Mutating a nanobody against a putative transcriptional regulator

A glutamine on one of the target's helices sits where the nanobody's framework and CDR3 loop converge. The target is a putative transcriptional regulator, or possibly one domain of it. All structures and outcomes here are computed predictions, and none comes from an assay.

Target sequence: MGSYFVYDQIKKEELIRSLTDQLTVLRTKAEVSQEQLALVIGISRQTYSTIETKKKQMSWQIYMALILYFNSNEKTKKLLHTIVEVPDGIKD

Starting nanobody: QVQLQESGGGLVQAGGSLRLSCAASGSDISNLLVGWYRQAPGKQREFVAISLGGRTLYAGSVKGRFTISRDNAKNTVYLQMNSLEPEDTAVYYCNVLKNDDEYWGQGTQVTVSA

Folding the sequences together gives this model.
């Protein structure tokens, strides 16, 4: 059983790449470990580490979870908005 | 392993309200990333709202009008849609992320007439 909800794949890949490139900086600024952040967003620490070290590309749903986390954290919100387009960030 | 069933869509006049429901089975979704997405004819699917750990994020186009919420006792996620506009016409899908897997419902149609 698969999901077939596909957006503009090129734009999604650009956003994912942009977030991934700055993921260590964002996590460090949020003052959380890889284990802590993985737990919050609902994935394994091993999966998170492969994403942060660029061994595997995150899924769009993991991307959305990460932007939700960093957008909700005052320490990282401003930096996040310089890296990616955040759907809700323009109004807040 | 997670099954999602949306309901509550329909035809409504502009300015009206609808509440969508997404009932989950096969797993407790209380602590999982859940969300609502929509796809209008001829457009790409767009993010509407997500919820994780008491935190929420809304698309700018729906902020202030739509509210995502949960009833953990019923293992159900809701989308309350107020002040509906014709541009909100779309198929609405709920989504859950669990253990690196994405689960989607089949969708419910919302049609807003002028």
């Amino acid at each position: 059983m698969g999901s077939y909800f596909v957006y503009d794949q090129i734009k999604k890949e650009e956003l994912i790449r942009s977030l991934t490139d700055q993921l260590t900086v964002l996590r460090t600024k949020a003052e959380v470990s890889q284990e802590q952040l993985a737990l919050v967003i609902g994935i394994s620490r091993q999966t998170y580490s492969t994403i942060e070290t660029k061994k595997k590309q995150m899924s769009w749903q993991i991307y959305m979870a990460l932007i939700l986390y960093f957008n909700s954290n005052e320490k990282t919100k401003k930096l996040l908005h310089t890296i990616v387009e955040v759907p809700d960030g323009i109004k807040d | 392993q997670v099954q999602l069933q949306e309901s509550g869509g329909g035809l409504v006049q502009a300015g009206g309200s609808l509440r969508l429901s997404c009932a989950a089975s096969g797993s407790d979704i209380s602590n999982l990333l859940v969300g609502w997405y929509r796809q209008a004819p001829g457009k790409q699917r767009e993010f509407v709202a997500i919820s994780l750990g008491g935190r929420t994020l809304y698309a700018g186009s729906v902020k202030g009008r739509f509210t995502i919420s949960r009833d953990n006792a019923k293992n159900t996620v809701y989308l309350q849609m107020n002040s509906l506009e014709p541009e909100d016409t779309a198929v609405y899908y709920c989504n859950v992320l669990k253990n690196d897997d994405e689960y989607w419902g089949q969708g419910t149609q919302v049609t807003v007439s002028a």

Residues are numbered sequentially along each chain, without an antibody numbering scheme. Every mutation is made in the nanobody, and each mutant is compared with its parent, the best design so far.

1. N95S shortens a CDR3 asparagine that rests against that glutamine, the target's Gln61. The predicted consequence is preserved binding. Serine forms a hydrogen bond to Gln61 and the pose shifts, so one small polar contact seems to stand in for another. The parent keeps Asn95.

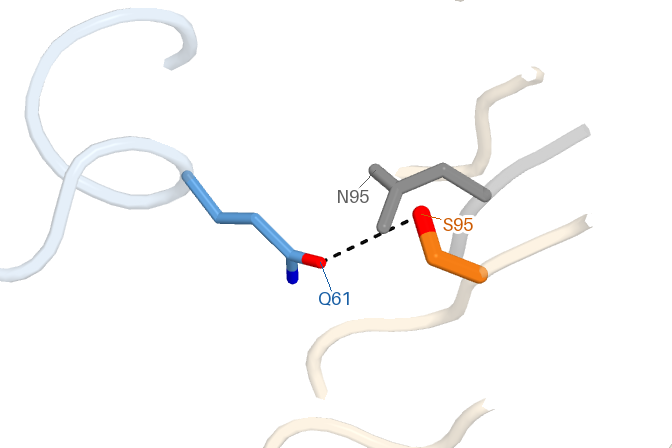
N95S beside the target's Gln61, with the old side chain gray, the new one orange and target residues blue. Here and below, any dashes link polar atoms that lie close in one sampled model; a bond that most other predictions lack is treated as absent in the text.

2. R55I replaces a CDR2 arginine that lies against the target's Leu68 and Ser72. The computed verdict is detrimental. The mutant has no reliable pose from which to read contacts. Arginine offers a long, flexible stem with a polar tip, which may suit neighboring nonpolar and polar residues better than a short, branched hydrocarbon does. Arg55 stays.

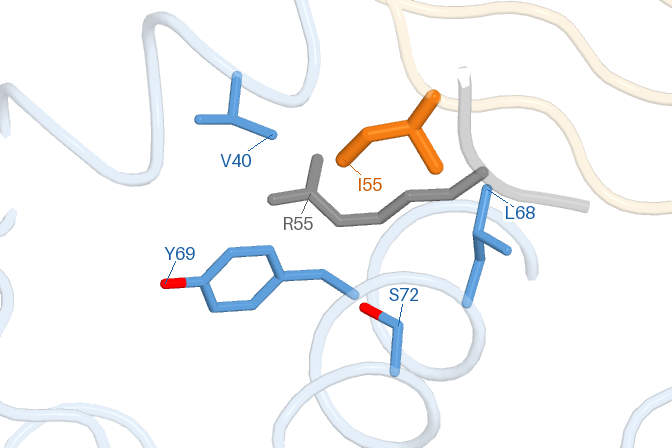
R55I with the target's Val40, Leu68, Tyr69 and Ser72.

3. L57V trims a CDR2 leucine that touches the target's Ile67 and Asp88. With this mutation, the complex is expected to be less stable. The model cannot place the mutant with confidence. Valine may be too short to span the space between the target's helix and the loop near its C-terminus, and the parent retains leucine.

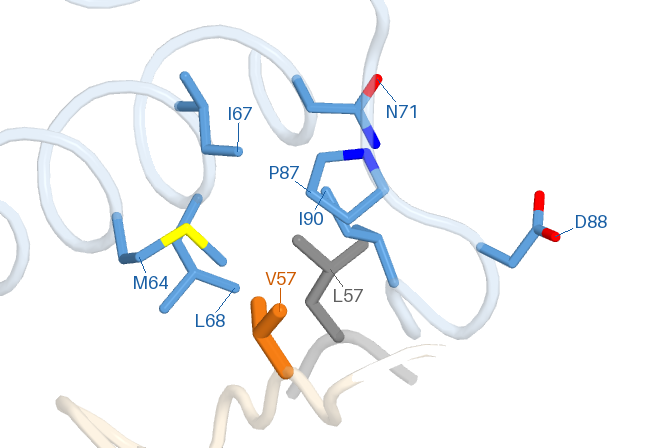
L57V among target residues including Met64, Ile67, Pro87 and Asp88.

4. L33F puts an aromatic ring in CDR1, where leucine touches the target's Ala65. Judged against the parent, it confers improved predicted binding. Phe33 reaches Met64 as well as Ala65, plausibly covering more of this nonpolar helix face. Elsewhere, the binder's Glu46 meets Val6, Leu52 meets Leu68, and Asp100 hydrogen-bonds to the backbone of Ser44. Its Gln44 stops leaning on Tyr7 and Asp8, and Asn95 leaves Gln61, so the gain may reflect a wider resettling. This mutant becomes the parent.

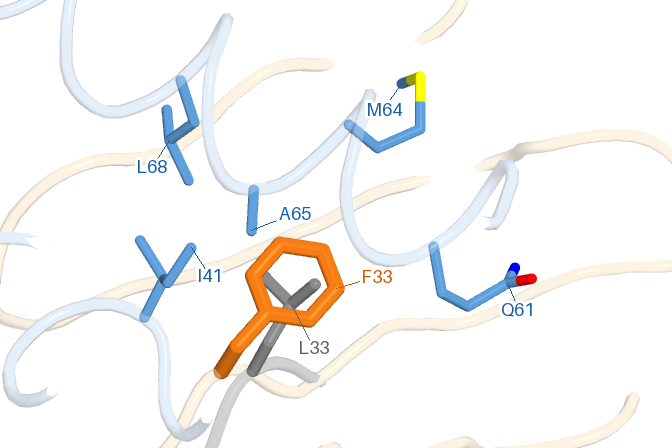
L33F with the target's Ile41, Gln61, Met64, Ala65 and Leu68.

5. L57W enlarges the CDR2 leucine, which in the new parent lies against the target's Pro87 and Ile90. The modelled consequence is greatly weakened binding. No dependable pose emerges. Since valine also loses ground, the site appears to select for shape as well as hydrophobicity, and a rigid indole may not fit. Leu57 remains.

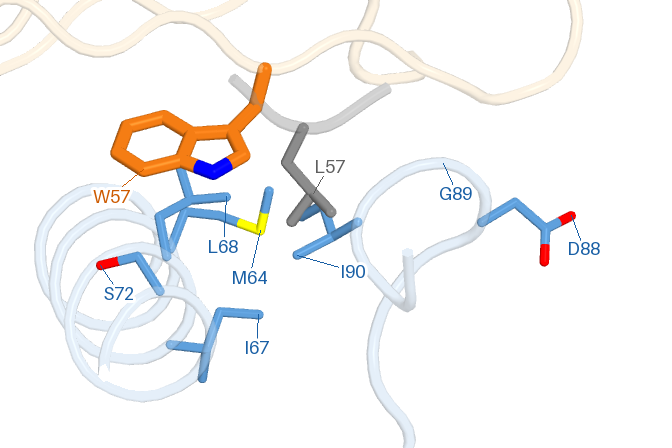
L57W near the target's Met64, Ile67, Leu68, Asp88 and Ile90.

6. L52K places a charged side chain in CDR2, where leucine contacts the target's Val40, Ile41 and Leu68. The predicted verdict is strongly beneficial. Lys52 only grazes Val40 and Leu68, so its own contacts do not explain the gain. However, the binder's Phe33 leaves Met64 and settles on Val40 and Ile41, while Gln44 gains a hydrogen bond to the backbone of Gln9. Lysine may turn toward solvent and free the nonpolar patch for the ring. L52K is carried forward alongside L33F.

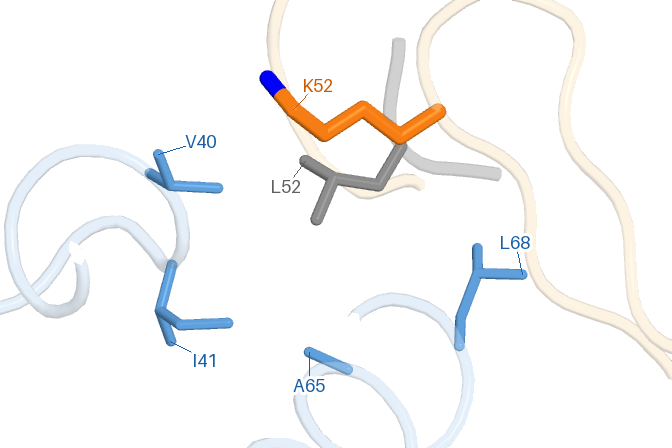
L52K with the target's Val40, Ile41, Ala65 and Leu68.

7. L97I swaps a CDR3 leucine, in contact with the target's Ile41 and Ile62, for its isomer. Once the binder acquires it, the complex is predicted to be more stable. Ile97 keeps Ile62 and trades Ile41 for Gly42 and Gln61. Size and hydrophobicity hardly change, so branching closer to the backbone probably gives a better fit between the target's loop and helix. The parent now includes L97I.

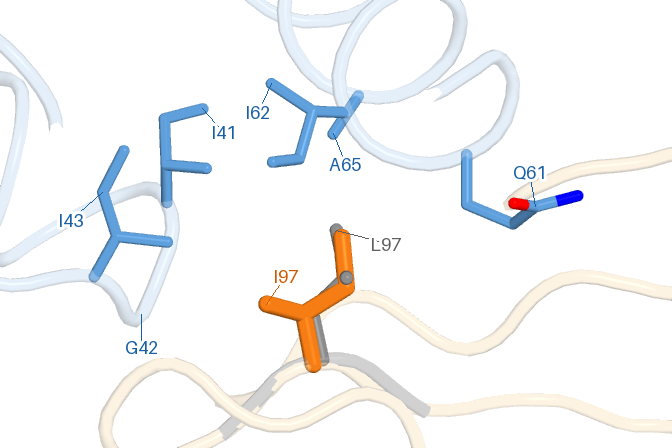
L97I with the target's Ile41, Gly42, Gln61 and Ile62.

8. D100G removes a CDR3 side chain that nestles against the target's Ile43 and Ser44. This aspartate hydrogen-bonds to Thr47 and to both the side chain and backbone of Ser44, while its own backbone pairs with that of Gly42. Relative to the parent, the mutation confers sharply diminished computed binding. Only the backbone bond to Gly42 survives, suggesting that the side chain does much of the anchoring. Asp100 is kept.

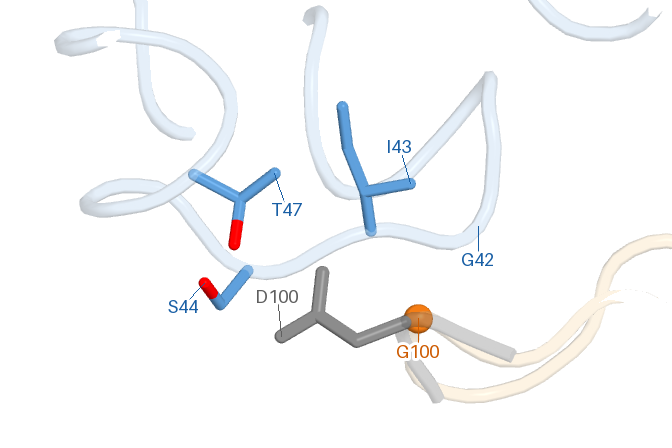
D100G beside the target's Gly42, Ile43, Ser44 and Thr47.

9. E102W replaces a CDR3 glutamate that hydrogen-bonds to the target's Ser59 and leans on Gln61. The predicted consequence is much weaker binding. The mutant's placement is uncertain. Ser59 lies just before a helix begins, a setting that often suits a carboxylate, whereas tryptophan is bulky and cannot accept a hydrogen bond in the same way. Glu102 stays.

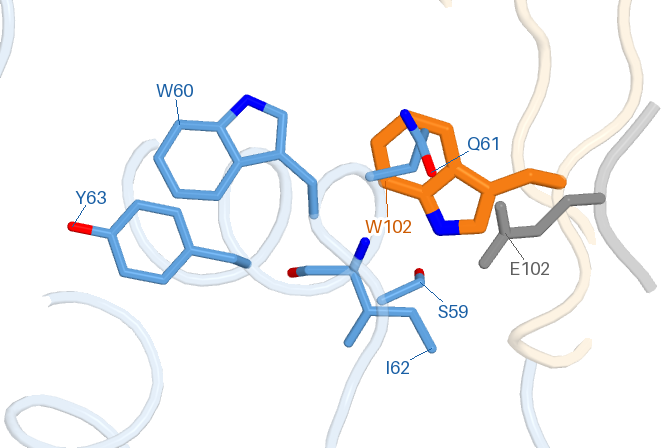
E102W laid onto the parent's pose, near the target's Ser59, Trp60, Gln61 and Ile62.

10. D100Y puts a phenol ring in place of the aspartate that bonds to the target's Gly42, Ser44 and Thr47. The modelled verdict is severely detrimental. Tyr100 rests on Thr47 but makes none of those hydrogen bonds, not even the backbone one. The ring probably holds CDR3 away from the target's loop, and the mutant is dropped.

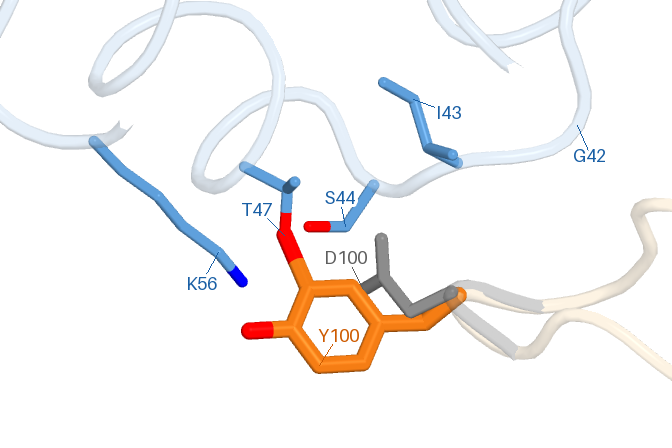
D100Y with the target's Gly42, Ile43, Ser44, Thr47 and Lys56.

11. F33L restores the starting residue in CDR1, where phenylalanine now spans the target's Val40, Ile41, Ala65 and Leu68. With leucine back, the complex is expected to be far less stable. Leu33 touches only Ala65; elsewhere, the binder's Asp100 gains contact with Thr47 and Leu57 loses Val86. Leucine apparently leaves the nonpolar patch poorly covered, perhaps a greater cost now that Leu52 is gone. The parent keeps Phe33.

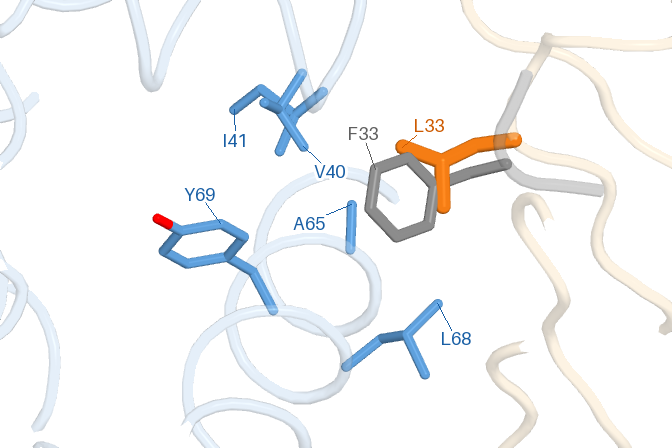
F33L facing the target's Val40, Ile41, Ala65, Leu68 and Tyr69.

12. F33V exchanges the same ring, spread over the target's Val40, Ile41, Ala65 and Leu68, for a small branched side chain. Compared with the parent, it confers essentially no change in predicted binding. Val33 touches Ile41 and Ala65. Size alone therefore cannot explain this position, since valine is smaller than leucine yet fares better. Keeping Ile41 may matter, though the contacts do not settle the question. Phe33 remains.

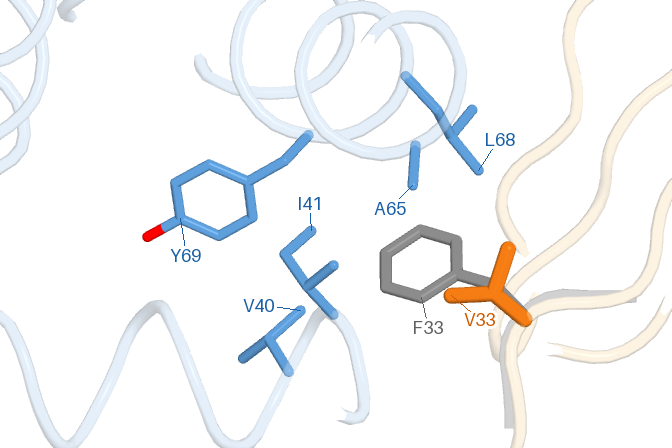
F33V facing the target's Val40, Ile41, Ala65, Leu68 and Tyr69.

13. D100H substitutes an imidazole for the carboxylate that bonds to the target's Ser44 and Thr47. The computed consequence is a large loss of binding. His100 still lies against Ile43 and Ser44 and keeps the bonds to the Gly42 and Ser44 backbones, but loses those to the Ser44 and Thr47 hydroxyls. The binder's Lys63 gains Asp88, and Leu57 loses Val86. Like glycine and tyrosine, histidine fails to bond to a hydroxyl, a likely shared cause. Asp100 is retained.

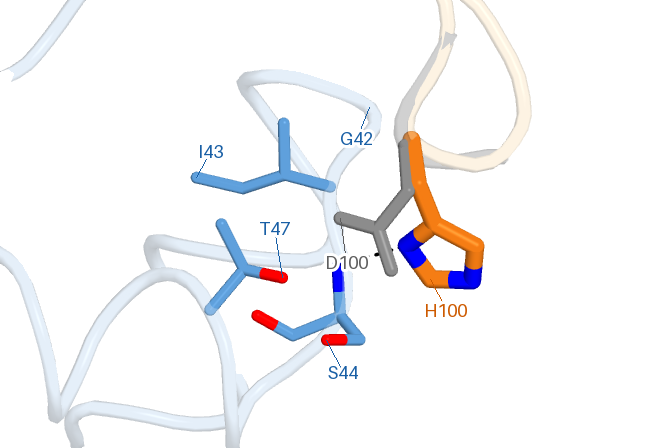
D100H beside the target's Gly42, Ile43, Ser44 and Thr47.

14. K98I removes the charge from a CDR3 lysine that only brushes the target's Gly42. The predicted verdict is inconsequential. Isoleucine is just as distant from Gly42, and a new contact between the binder's Lys63 and the target's Asp88 brings no evident gain. Position 98 seems to offer little surface to bury, and the parent is unchanged.

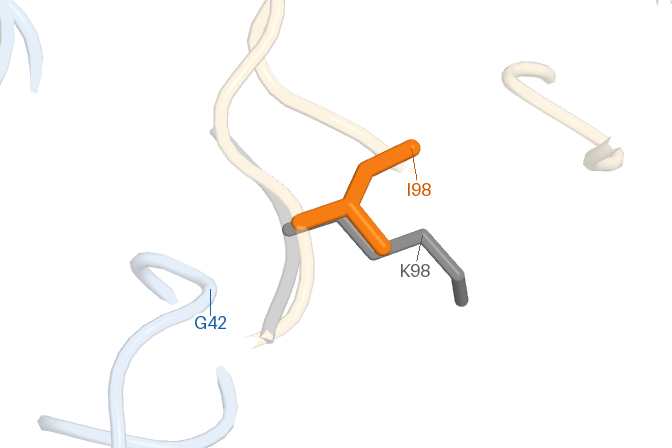
K98I near the target's Gly42.

15. L57R introduces a long, charged side chain where the CDR2 leucine now sits against the target's Ile67, Val86 and Pro87. If the binder takes this mutation, the modelled complex is much less stable. No trustworthy pose is found. Burying a guanidinium group among nonpolar residues would be costly, and like valine and tryptophan, arginine probably misses leucine's fit. Leu57 stays.

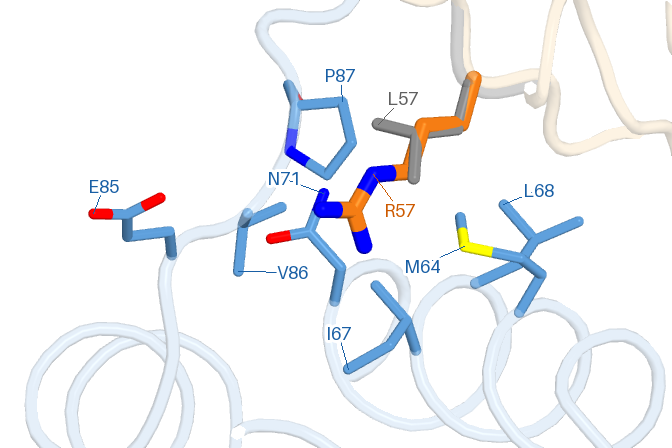
L57R laid onto the parent's pose, near target residues including Ile67, Glu85, Val86 and Pro87.

16. E102R reverses the charge of the glutamate that bonds to the target's Ser59 and touches Gln61. Against the parent, it confers greatly diminished predicted binding. The model again fails to settle on a pose. Neutral tryptophan is also heavily penalized, so positive charge cannot be the whole explanation; both add bulk and remove the carboxylate that accepts the Ser59 bond. The parent keeps Glu102.

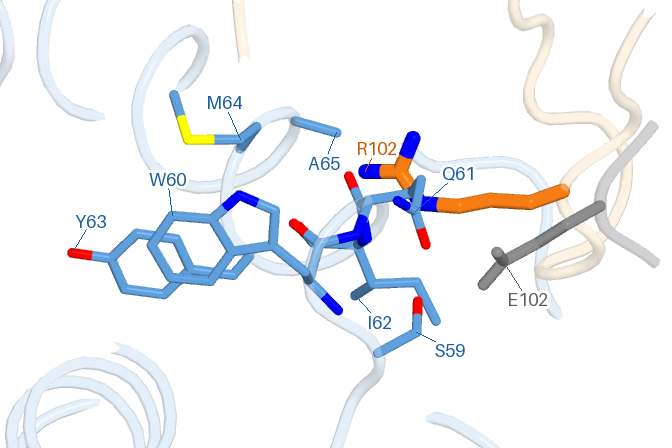
E102R laid onto the parent's pose, near the target's Ser59, Trp60, Gln61 and Ile62.

17. D100N turns the aspartate bonded to the target's Gly42, Ser44 and Thr47 into its neutral amide. The expected consequence is preserved binding. Asn100 keeps its contacts except the bond to the Ser44 hydroxyl. Elsewhere, the binder's Tyr58 forms a backbone bond with Asp88, Lys63 also meets Asp88, and Ile97 reaches Ile41. Among the replacements at position 100, only asparagine still bonds to Thr47, suggesting that this bond and a compact shape matter more than charge. With no clear gain, Asp100 remains.

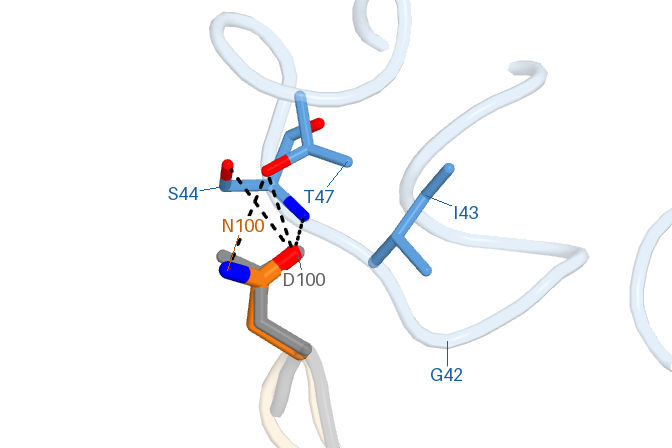
D100N beside the target's Gly42, Ile43, Ser44 and Thr47.

18. S51R lengthens a CDR2 serine that scarcely reaches the target's Leu68. The computed verdict is neutral. Arginine makes the same faint contact, and the binder's Lys63 again picks up Asp88. That such a large change is tolerated suggests the side chain points away from the interface. Ser51 is kept.

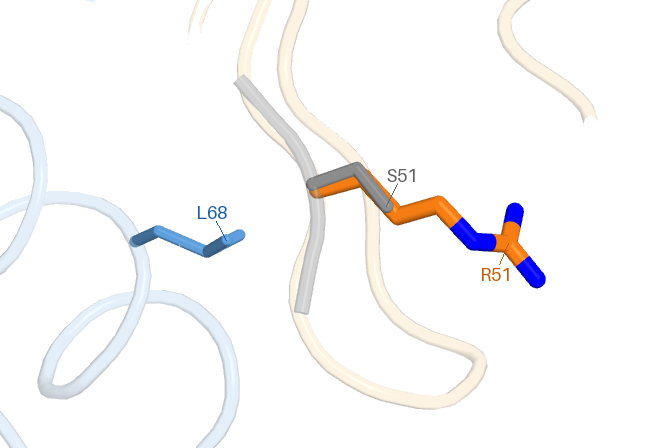
S51R near the target's Leu68.

19. K98M gives an uncharged, flexible side chain to the CDR3 position where lysine skims the target's Gly42. With methionine there, the complex is predicted to be about as stable as before. Met98 also just skims Gly42, which, together with the isoleucine result, implies that this side chain contributes little. The parent retains Lys98.

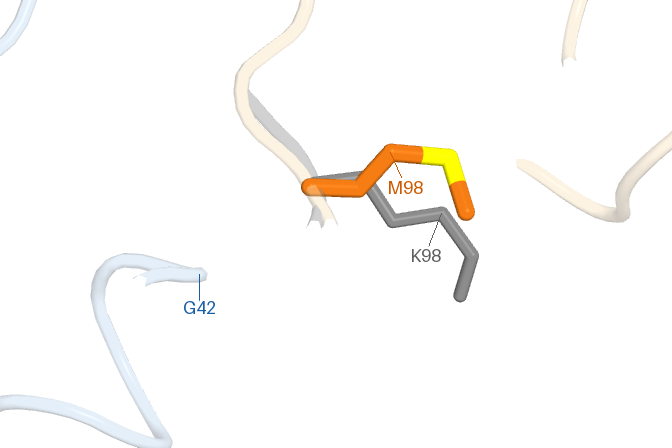
K98M near the target's Gly42.

The best design overall carries L33F, L52K and L97I. Its predicted binding is far better than that of the starting nanobody, and its interface is modelled with confidence.

Final nanobody: QVQLQESGGGLVQAGGSLRLSCAASGSDISNLFVGWYRQAPGKQREFVAISKGGRTLYAGSVKGRFTISRDNAKNTVYLQMNSLEPEDTAVYYCNVIKNDDEYWGQGTQVTVSA

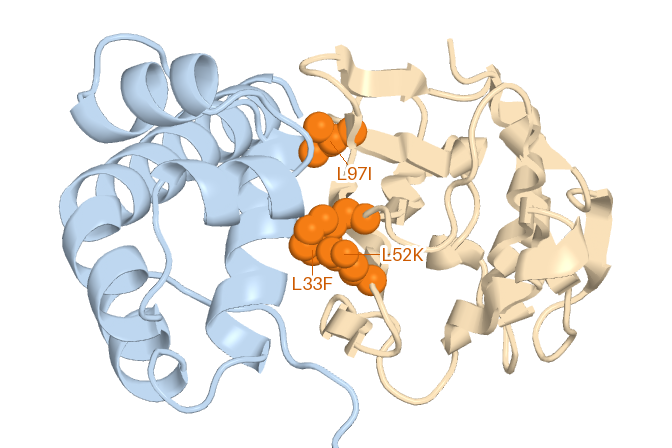
The whole final complex, with the target pale blue, the nanobody pale orange and the side chains that differ from the start as orange spheres.

The predictions favor a binder that covers the target's nonpolar face and holds the polar sites beside it. Over Val40, Ile41, Ala65 and Leu68, they favor phenylalanine at binder position 33, with valine a comparable option and leucine one to avoid. Nearby position 52 does better with lysine than leucine, possibly by leaving that patch free. Position 97 prefers isoleucine to leucine against the target's Gly42, Gln61 and Ile62. Position 57 calls for leucine against Ile67, Val86 and Pro87, in preference to smaller, bulkier or charged residues, and position 55 prefers arginine to isoleucine beside Ser72.

At the polar sites, the predictions favor a compact aspartate or asparagine at binder position 100, able to bond to the target's Ser44 backbone and Thr47; glycine and rings are best avoided there. Position 102 does best with glutamate bonding to Ser59, and poorly with tryptophan or arginine. The binder's Tyr37, Phe47, Ile50 and Trp104 also line the modelled interface but are untested, while positions 51, 95 and 98 accept the substitutions tried without a predicted gain.